How can an antibody grip a surface where exposed hydrophobic side chains sit among charged and polar ones? That is the problem posed by the strands and flanking helices of this site on the N-terminal region of a PadR transcription regulator from Syntrophomonadaceae. Covering the greasy parts also takes water from their polar neighbours, which then need new partners. All structures and binding effects described here are computed, and none is measured.

Target sequence: MIKNMLSGFVRLHILHHASLEPIYGVEMIEELRRHGYRVGAGTVYPVLHQMEEDGLLISEKVNVEGRIRIYYQITEKGRQVLNESKKWLGELVKEVLEEDDRT

Starting antibody Fv: VH: EVKLQQSGAELARPGTSVKLSCKASGYSFTNDVFQWIKQRPGQGLEWIGAVYVKTGATRFSQKFKGKATLTADKSSSTAYMQLSSLSSEDSAVYFCARRNILAEDEDERGKMYWGQGTSVTVSA VL: DIVMTQSQKFMSTSIGDRVSITCKASQNTPGPKAWYQQKPGQSPKLLIYSATTRNTGVPDRFIGSESGTDFTLTISNMQSEDLADYFCQQSFLWDLAFGAGTKLELK

This is the structural model for those sequences.
């Protein structure tokens, strides 16, 4: 249960950051950790790969200072999923966090 | 040796649609991205968008969202672009081009192969 | 969006001259940078990829260079067949950005 919820949050964060600018795996791990996720390469790279297979991301191999890095960028389908997820997130915040203050 | 053959010239009326094709031959390109580029007479090149053959995923220039629809057919190695709601501003030569953005060879990733272009003329 | 600016729309030159065409990017990305040659009625022809690497069959008088966001195509001994339009391009992932082009003309 909690693993599945955290995986959903991680995927949403990945879509969000990939929608702002292209990002590579190490950067994505660092960004997720900055937001409090306890993740590493063994968790993040399989998620990126699956999201690419699902057509939500695309990637390109880029030579940066002699090293090959794989950059990820959001697709049109990925942006549609992100926008729909933002709508659901807004409803969740409204009901779970804001309306629950009836206490 | 890599050949991109684009469909023939189009003459269209305003408000209609056209569908352009771009066929790759000489090899199979499941990891290819097909790019579409617009060039009006005497003007520069404008990026329209791209389609990834393997997944059908697309990206568009903001200017062309809603104007262009991009698809690909893996079995025929053919990419398609449909232009909708045509106006005189859409009169141009449209190029397709392709890259294998996941090729292991950096030189191959850095090269883009162009089709011959398709002329679209929109007149009342 | 990345904007590629070629400030010179036209350049007048003579056979044998050294010609430099410049292009400025609004930002530099780690993706490929290219220069294209285009003649009337033809597709763009790739001259330089990865900012400095000549494509197969391109004469060595064509020299690509970069410094930060400034990209330069130099023709060290201009020939009559070099009279054409020249475009800079930056690609990063699927997104392409083209300069508006520079047309080389004879004086």
């Amino acid at each position: 249960m909690i693993k599945n919820m955290l995986s959903g949050f991680v995927r949403l964060h990945i879509l969000h950051h990939a929608s702002l600018e292209p990002i590579y795996g190490v950067e994505m791990i660092e960004e997720l950790r900055r937001h409090g996720y306890r993740v590493g390469a063994g968790t993040v790279y399989p998620v990126l790969h699956q999201m690419e297979e699902d057509g939500l991301l695309i990637s390109e191999k880029v030579n940066v200072e002699g090293r090959i890095r794989i950059y990820y960028q959001i697709t049109e389908k990925g942006r549609q999923v992100l926008n729909e997820s933002k709508k659901w997130l807004g409803e969740l915040v409204k009901e779970v966090l804001e309306e629950d203050d009836r206490t | 040796e890599v050949k991109l053959q684009q469909s023939g010239a189009e003459l269209a009326r305003p408000g209609t649609s056209v569908k352009l094709s771009c066929k790759a031959s000489g090899y199979s390109f499941t990891n290819d991205v097909f790019q579409w580029i617009k060039q009006r007479p005497g003007q520069g090149l404008e990026w329209i968008g791209a389609v990834y053959v393997k997944t059908g995923a697309t990206r568009f220039s903001q200017k062309f969202k809603g104007k262009a629809t991009l698809t690909a057919d893996k079995s025929s190695s053919t990419a398609y672009m449909q232009l909708s709601s045509l106006s005189s501003e859409d009169s141009a030569v449209y190029f397709c081009a392709r890259r294998n953005i996941l090729a292991e060879d950096e030189d191959e990733r850095g090269k883009m192969y162009w089709g011959q272009g398709t002329s679209v003329t929109v007149s009342a | 969006d990345i904007v590629m600016t070629q400030s010179q729309k036209f350049m007048s030159t003579s056979i044998g001259d050294r010609v430099s065409i410049t292009c400025k990017a609004s930002q530099n990305t780690p993706g490929p940078k290219a220069w294209y040659q285009q003649k009337p009625g033809q597709s763009p022809k790739l001259l330089i990829y990865s900012a400095t690497t000549r494509n197969t069959g391109v004469p060595d008088r064509f020299i690509g260079s970069e410094s930060g966001t400034d990209f330069t195509l130099t023709i060290s001994n201009m020939q009559s067949e070099d009279l054409a339009d020249y475009f800079c391009q930056q690609s990063f992932l699927w997104d392409l950005a083209f300069g508006a082009g520079t047309k080389l003309e004879l004086k």

Binder residues are marked HC (heavy chain) or LC (light chain) and numbered sequentially along each chain; unmarked residues are the target's. The parent is the best design so far.

## Design 1

Is LC G31->F + LC F92->S + LC D95->N worth pursuing for binding? No, it is predicted to bind worse than the starting design, which remains the parent.

LC F31 rests against I58, where the glycine only grazed V62. LC S92 trades the ring's packing against P22 and Y71 for a hydrogen bond to E60, and LC N95 loses the aspartate's hydrogen bond to Q73. The antibody also docks differently, so no single change can be blamed.

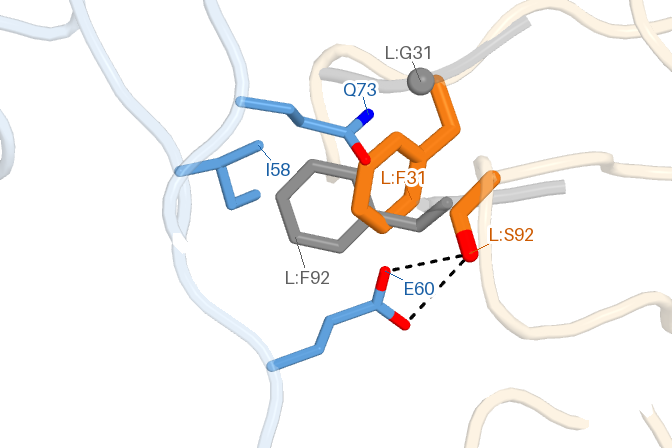
LC F92->S + LC G31->F near target I58, E60 and Q73, with the parent laid onto the new pose (old side chains gray, new ones orange, target residues blue). Dashes in these pictures mark polar contacts in a single prediction; some don't hold up in repeat predictions, and the text doesn't count them.

## Design 2

Is HC T58->S + HC R99->H + LC P32->D affinity-enhancing, affinity-reducing or affinity-neutral? Strongly affinity-reducing, by prediction.

In the parent, HC T58 bonds backbone to backbone with E76, HC R99 forms a salt bridge with E60, and LC P32 brushes that same glutamate. The variant has no reliable pose. Removing a positive charge while adding a negative one near E60 is a plausible cause.

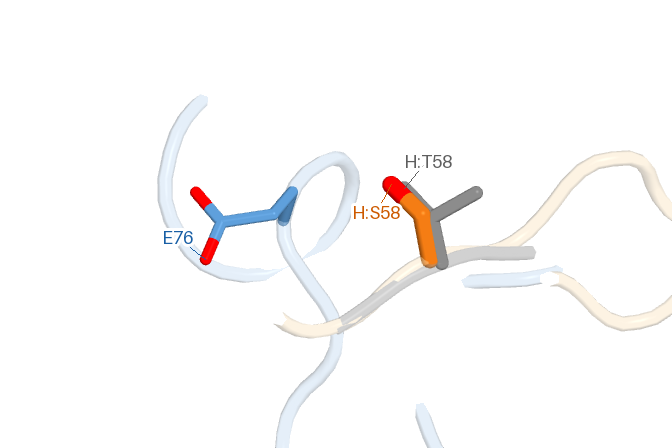
HC T58->S beside target E76.

## Design 3

True or false: HC L102->K binds less tightly than the parent? False; it is predicted to bind far more tightly and becomes the new parent.

The leucine only skims E52, S59, E60 and K61, a polar patch with little to offer a hydrocarbon. Lysine forms a salt bridge with E52 and hydrogen-bonds to the side chain and backbone of S59, which probably explains the gain. Around I58, HC Y52 and HC I101 come into contact as LC L93 lets go.

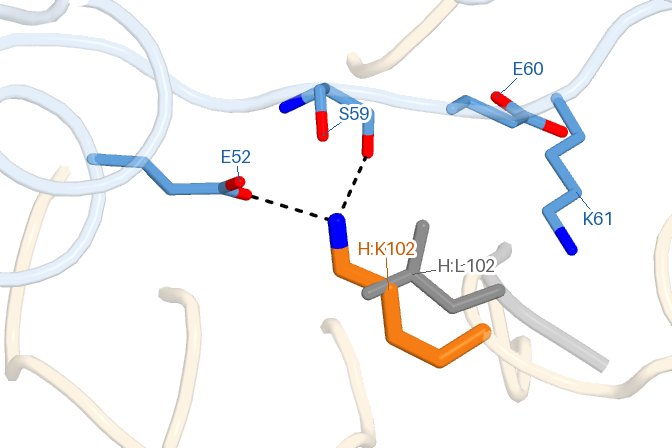
HC L102->K with target E52, S59, E60 and K61.

## Design 4

What is the net effect of HC R99->D + LC P30->T + LC D95->M? A large net loss in predicted binding.

The original residues pair with E60, lie against V62, V64 and Y71, and hydrogen-bond to Q73, respectively. No dependable pose shows what replaces these contacts. An aspartate facing E60 may turn attraction into repulsion, though the other changes could contribute.

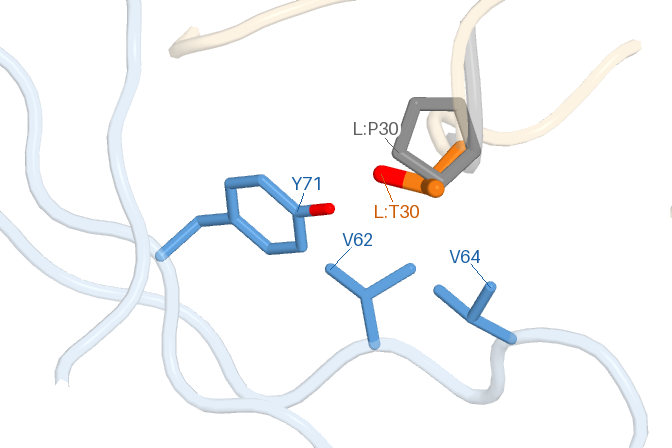
LC P30->T, laid onto the parent's pose, with target V62, V64 and Y71.

## Design 5

How does LC T29->S stack up against the parent? Roughly level in predicted binding, so the parent stays.

Neither residue holds a steady contact with the target. Elsewhere, the salt bridge from HC K54 to E53 and the packing of LC L93 against P22 disappear without evident cost.

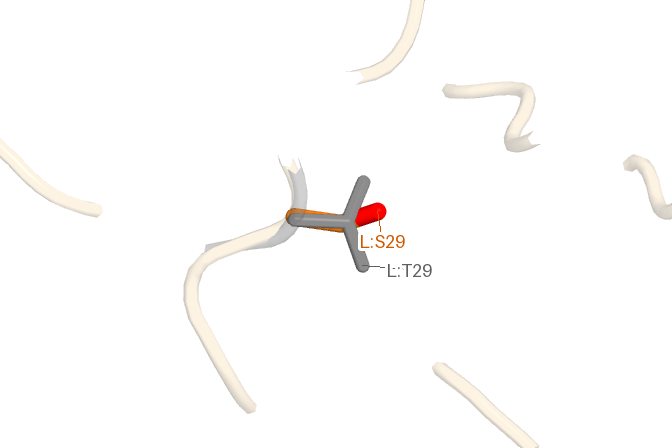
LC T29->S, with no target residue near enough to draw.

## Design 6

What happens to predicted affinity with HC A103->S? It holds steady, and the parent is kept.

This CDR-H3 position makes no lasting contact as either alanine or serine. The backbone of LC W94 gains a hydrogen bond to Q73, with no clear benefit.

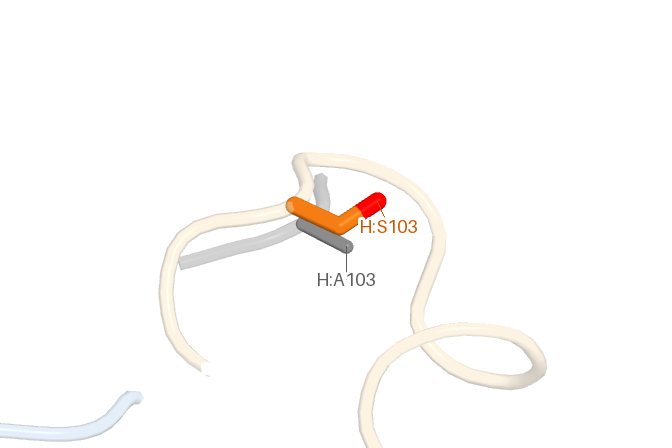
HC A103->S, with no target residue within drawing range.

## Design 7

Is HC T58->R + HC R109->S + LC L93->R worth pursuing? No, it is predicted to bind far worse.

In the parent, HC T58 bonds to the backbone of E76, HC R109 lies along K61 and bonds to its backbone, and LC L93 nestles among P22, E60, Y71 and Q73. The variant cannot be placed with confidence. Burying a charge in the leucine's niche and shortening the side chain that holds K61 could both hurt.

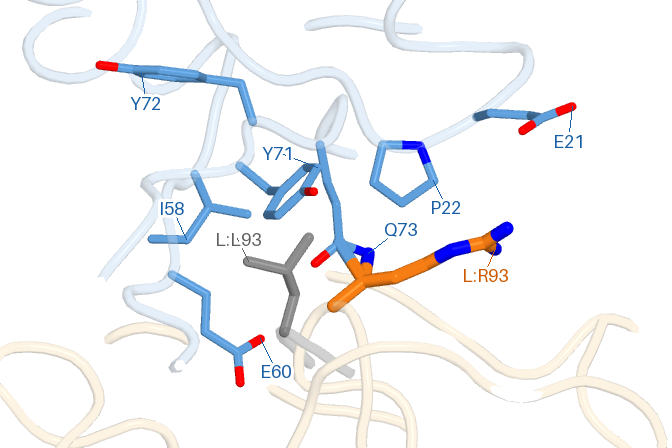
LC L93->R among target E21, P22, I58, E60, Y71, Y72 and Q73.

## Design 8

Does HC T58->I + HC R99->H + LC F92->L enhance affinity, reduce it or leave it alone? It sharply reduces predicted affinity.

At stake are the backbone bond to E76, the salt bridge to E60 and the packing against P22 and Y71, but the new pose is too uncertain to read. Histidine, shorter and mostly uncharged, is probably a poor substitute for arginine, as design 2 also suggests.

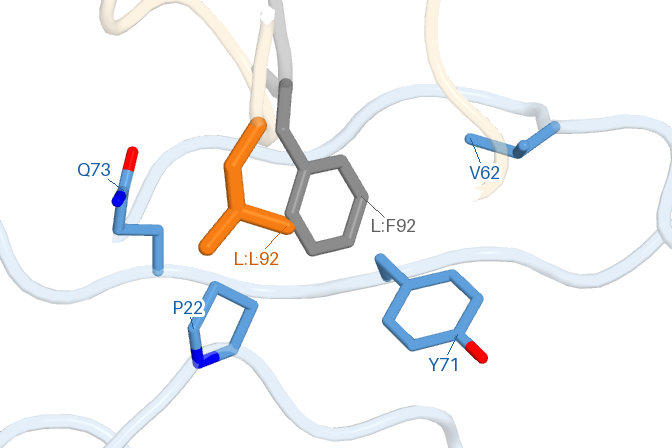
LC F92->L, laid onto the parent's pose, with target P22, V62, Y71 and Q73.

## Design 9

True or false: HC R99->S + HC I101->T + LC F92->Y binds less tightly than the parent? True, far less tightly in the prediction.

Again no trustworthy pose emerges. Serine cannot reproduce the salt bridge to E60, threonine offers less hydrocarbon where HC I101 meets I58 and E60, and tyrosine adds a hydroxyl near P22 and Y71. Losing HC R99 is the thread shared with designs 2, 4 and 8, although none isolates it.

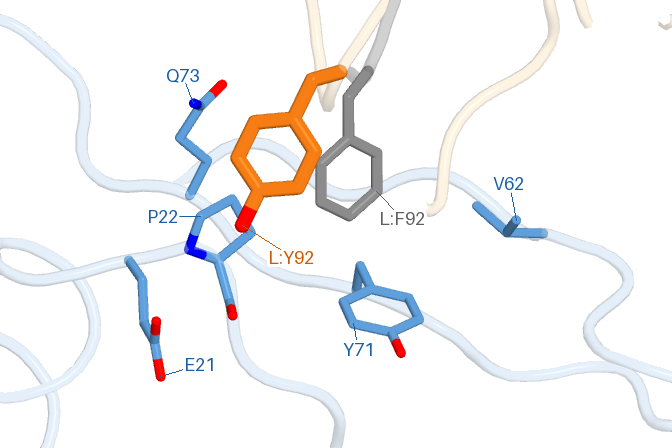
LC F92->Y, laid onto the parent's pose, with target E21, P22, V62, Y71 and Q73.

## Design 10

What is the net effect of HC A103->S + LC T29->S + LC W94->L? A net gain in predicted binding, and all three changes pass into the new parent.

The serines, like their predecessors, make no steady contact. LC L94 keeps the tryptophan's contact with I58 and adds a backbone hydrogen bond to Q73. LC L93 returns to I58, while HC I101 leaves it, HC A57 leaves G55 and LC P30 leaves V64.

Each serine is neutral alone, which points to the leucine, though a joint effect is possible. The Q73 bond also appears in design 6 without a gain, so a better fit of the smaller side chain seems the likelier reason.

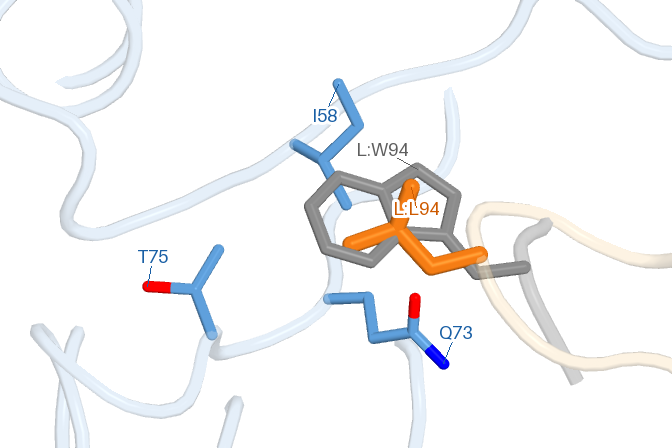
LC W94->L with target I58, Q73 and T75.

## Design 11

How does LC L94->Y compare with the parent? It falls far behind in predicted binding.

Tyrosine retains both the I58 packing and the backbone bond to Q73, and HC A57 even regains G55. The contacts do not explain the loss. Since leucine also seems preferable to tryptophan, large aromatic rings may fit poorly here.

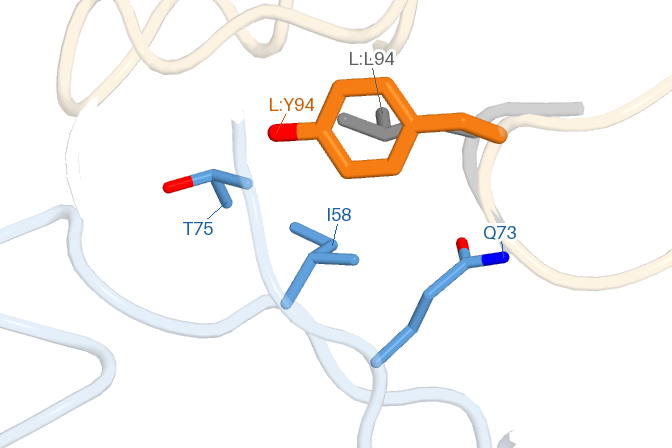
LC L94->Y with target I58, Q73 and T75.

## Design 12

How does predicted affinity respond to HC A57->G? It holds steady, and the alanine stays.

Alanine sits against T75, which glycine scarcely reaches. That methyl group apparently contributes little.

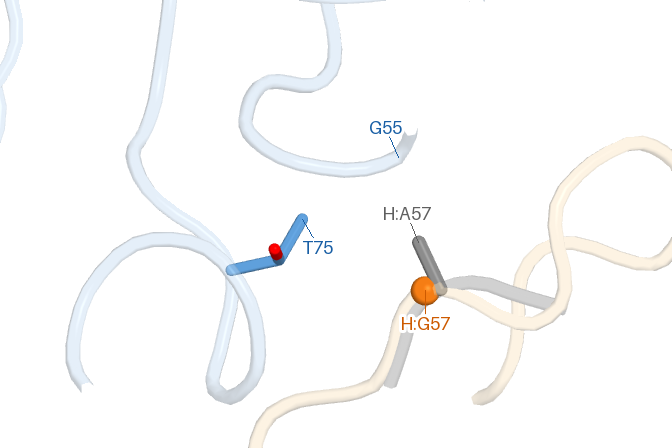
HC A57->G near target G55 and T75.

## Design 13

Is LC F92->I worth pursuing? Not for binding, which is predicted to be about unchanged.

Isoleucine gives up the ring's packing against P22 and Y71, but its backbone bonds to Q73. Next door, LC L93 gains contact with Y72 and loses its backbone bond to E60. The exchanges seem to cancel, and the phenylalanine stays.

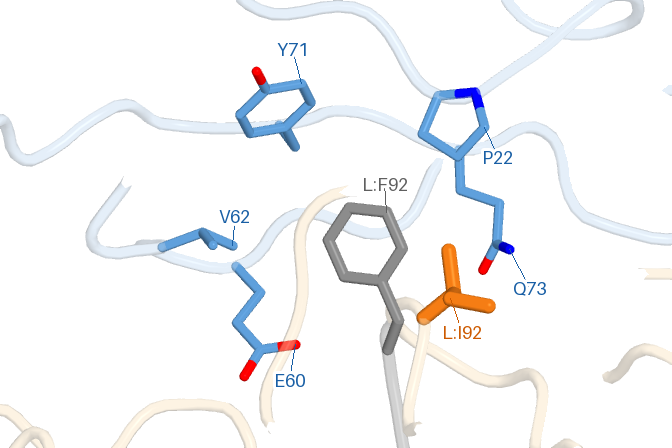
LC F92->I with target P22, E60, V62, Y71 and Q73.

## Design 14

Is HC R59->Y affinity-enhancing, affinity-reducing or affinity-neutral? Affinity-reducing, as modelled.

Arginine stretches along Q73 and hydrogen-bonds to the backbone of I74, whereas tyrosine only grazes Q73 and E76. LC D95 also loses its bond to Q73, and HC F60 its contact with E76. New packing of HC T55 against G55 and HC I101 against I58 evidently does not compensate.

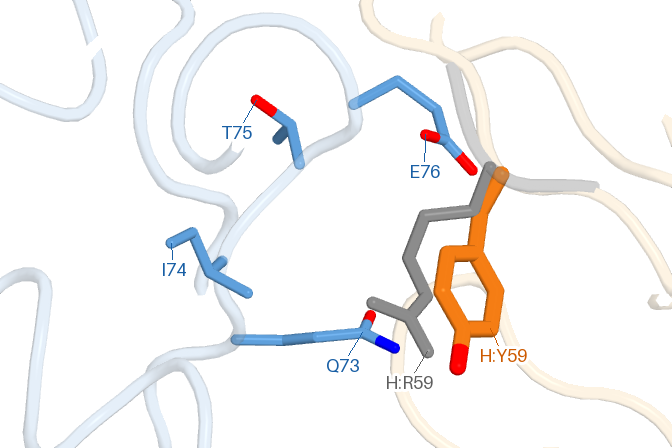
HC R59->Y with target Q73, I74, T75 and E76.

## Design 15

True or false: HC R59->F binds less tightly than the parent? True, and the predicted loss is large.

Phenylalanine makes only glancing contact with Q73, I74 and E76. As with tyrosine, the I74 bond and the bond from LC D95 to Q73 vanish while HC I101 gains I58. Both results suggest that this spot favors a long, flexible hydrogen-bond donor over a rigid ring.

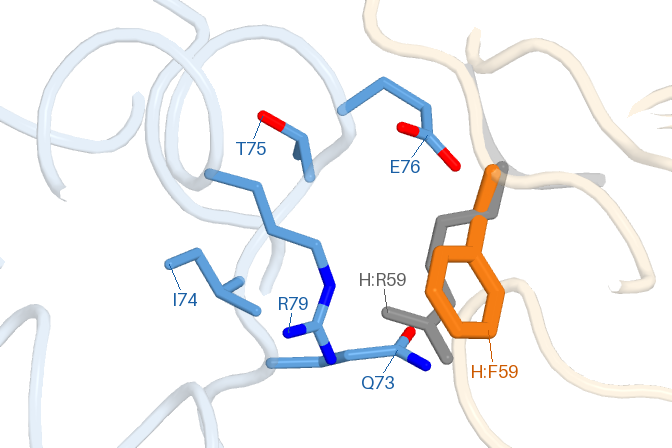
HC R59->F with target Q73, I74, T75, E76 and R79.

## Design 16

What is the net effect of HC T58->L + LC P32->G + LC F92->Q? Essentially none on predicted binding, so the parent stands.

HC L58 keeps the backbone bond to E76 and adds packing there. LC G32 loses the proline's faint touch on E60. LC Q92 keeps P22, loses Y71 and bonds through its backbone to Q73. Nearby, LC P30 leaves V62 and LC L93 loses its backbone bond to E60. This tolerance at HC 58 and LC 92 strengthens the suspicion that design 8 suffers mainly from losing HC R99.

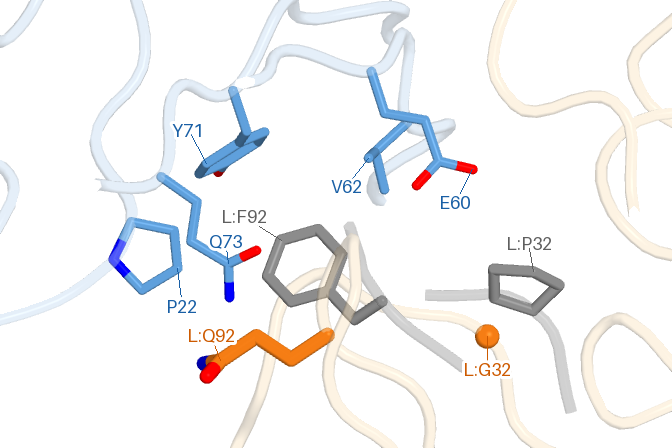
LC F92->Q + LC P32->G with target P22, E60, V62, Y71 and Q73.

## What does this target want?

The best design overall is design 10, predicted to bind far better than the start. It carries HC L102->K + HC A103->S + LC T29->S + LC W94->L.

Final sequence: VH: EVKLQQSGAELARPGTSVKLSCKASGYSFTNDVFQWIKQRPGQGLEWIGAVYVKTGATRFSQKFKGKATLTADKSSSTAYMQLSSLSSEDSAVYFCARRNIKSEDEDERGKMYWGQGTSVTVSA VL: DIVMTQSQKFMSTSIGDRVSITCKASQNSPGPKAWYQQKPGQSPKLLIYSATTRNTGVPDRFIGSESGTDFTLTISNMQSEDLADYFCQQSFLLDLAFGAGTKLELK

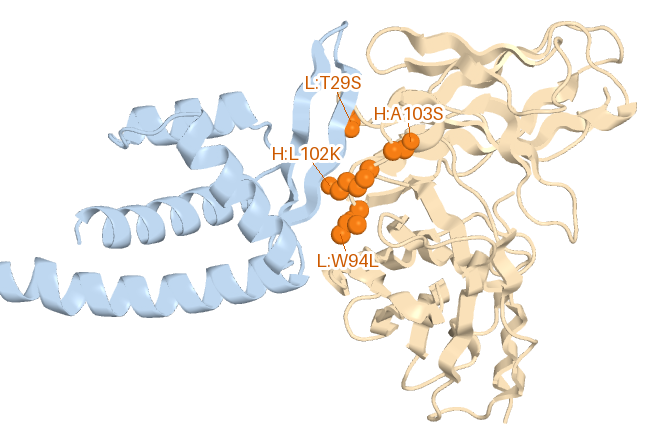
The whole final complex, with the target pale blue, the binder pale orange and side chains that differ from the start as orange spheres.

The predictions favor long, positively charged side chains facing the target's acids and exposed backbone. The clearest cases are HC K102, at E52 and S59, and HC R59, at Q73 and I74. HC R99 at E60 also looks important, though its evidence comes only from combined changes. The salt bridges from HC K65 to E76 and HC E104 to K61 persist but are untested.

In CDR-L3, the predictions favor medium-sized aliphatic side chains: LC L94 against I58 and, less certainly, LC L93 among P22, I58 and Y71. Beside them, LC D95 hydrogen-bonds to Q73. There is more freedom at LC 29, LC 92, HC 57 and HC 103, and at HC 58, whose hydrogen bond uses the backbone.

They argue against aromatic rings at HC 59 and LC 94, and against combinations that remove HC R99 or that put a charge at LC 93 while shortening HC R109.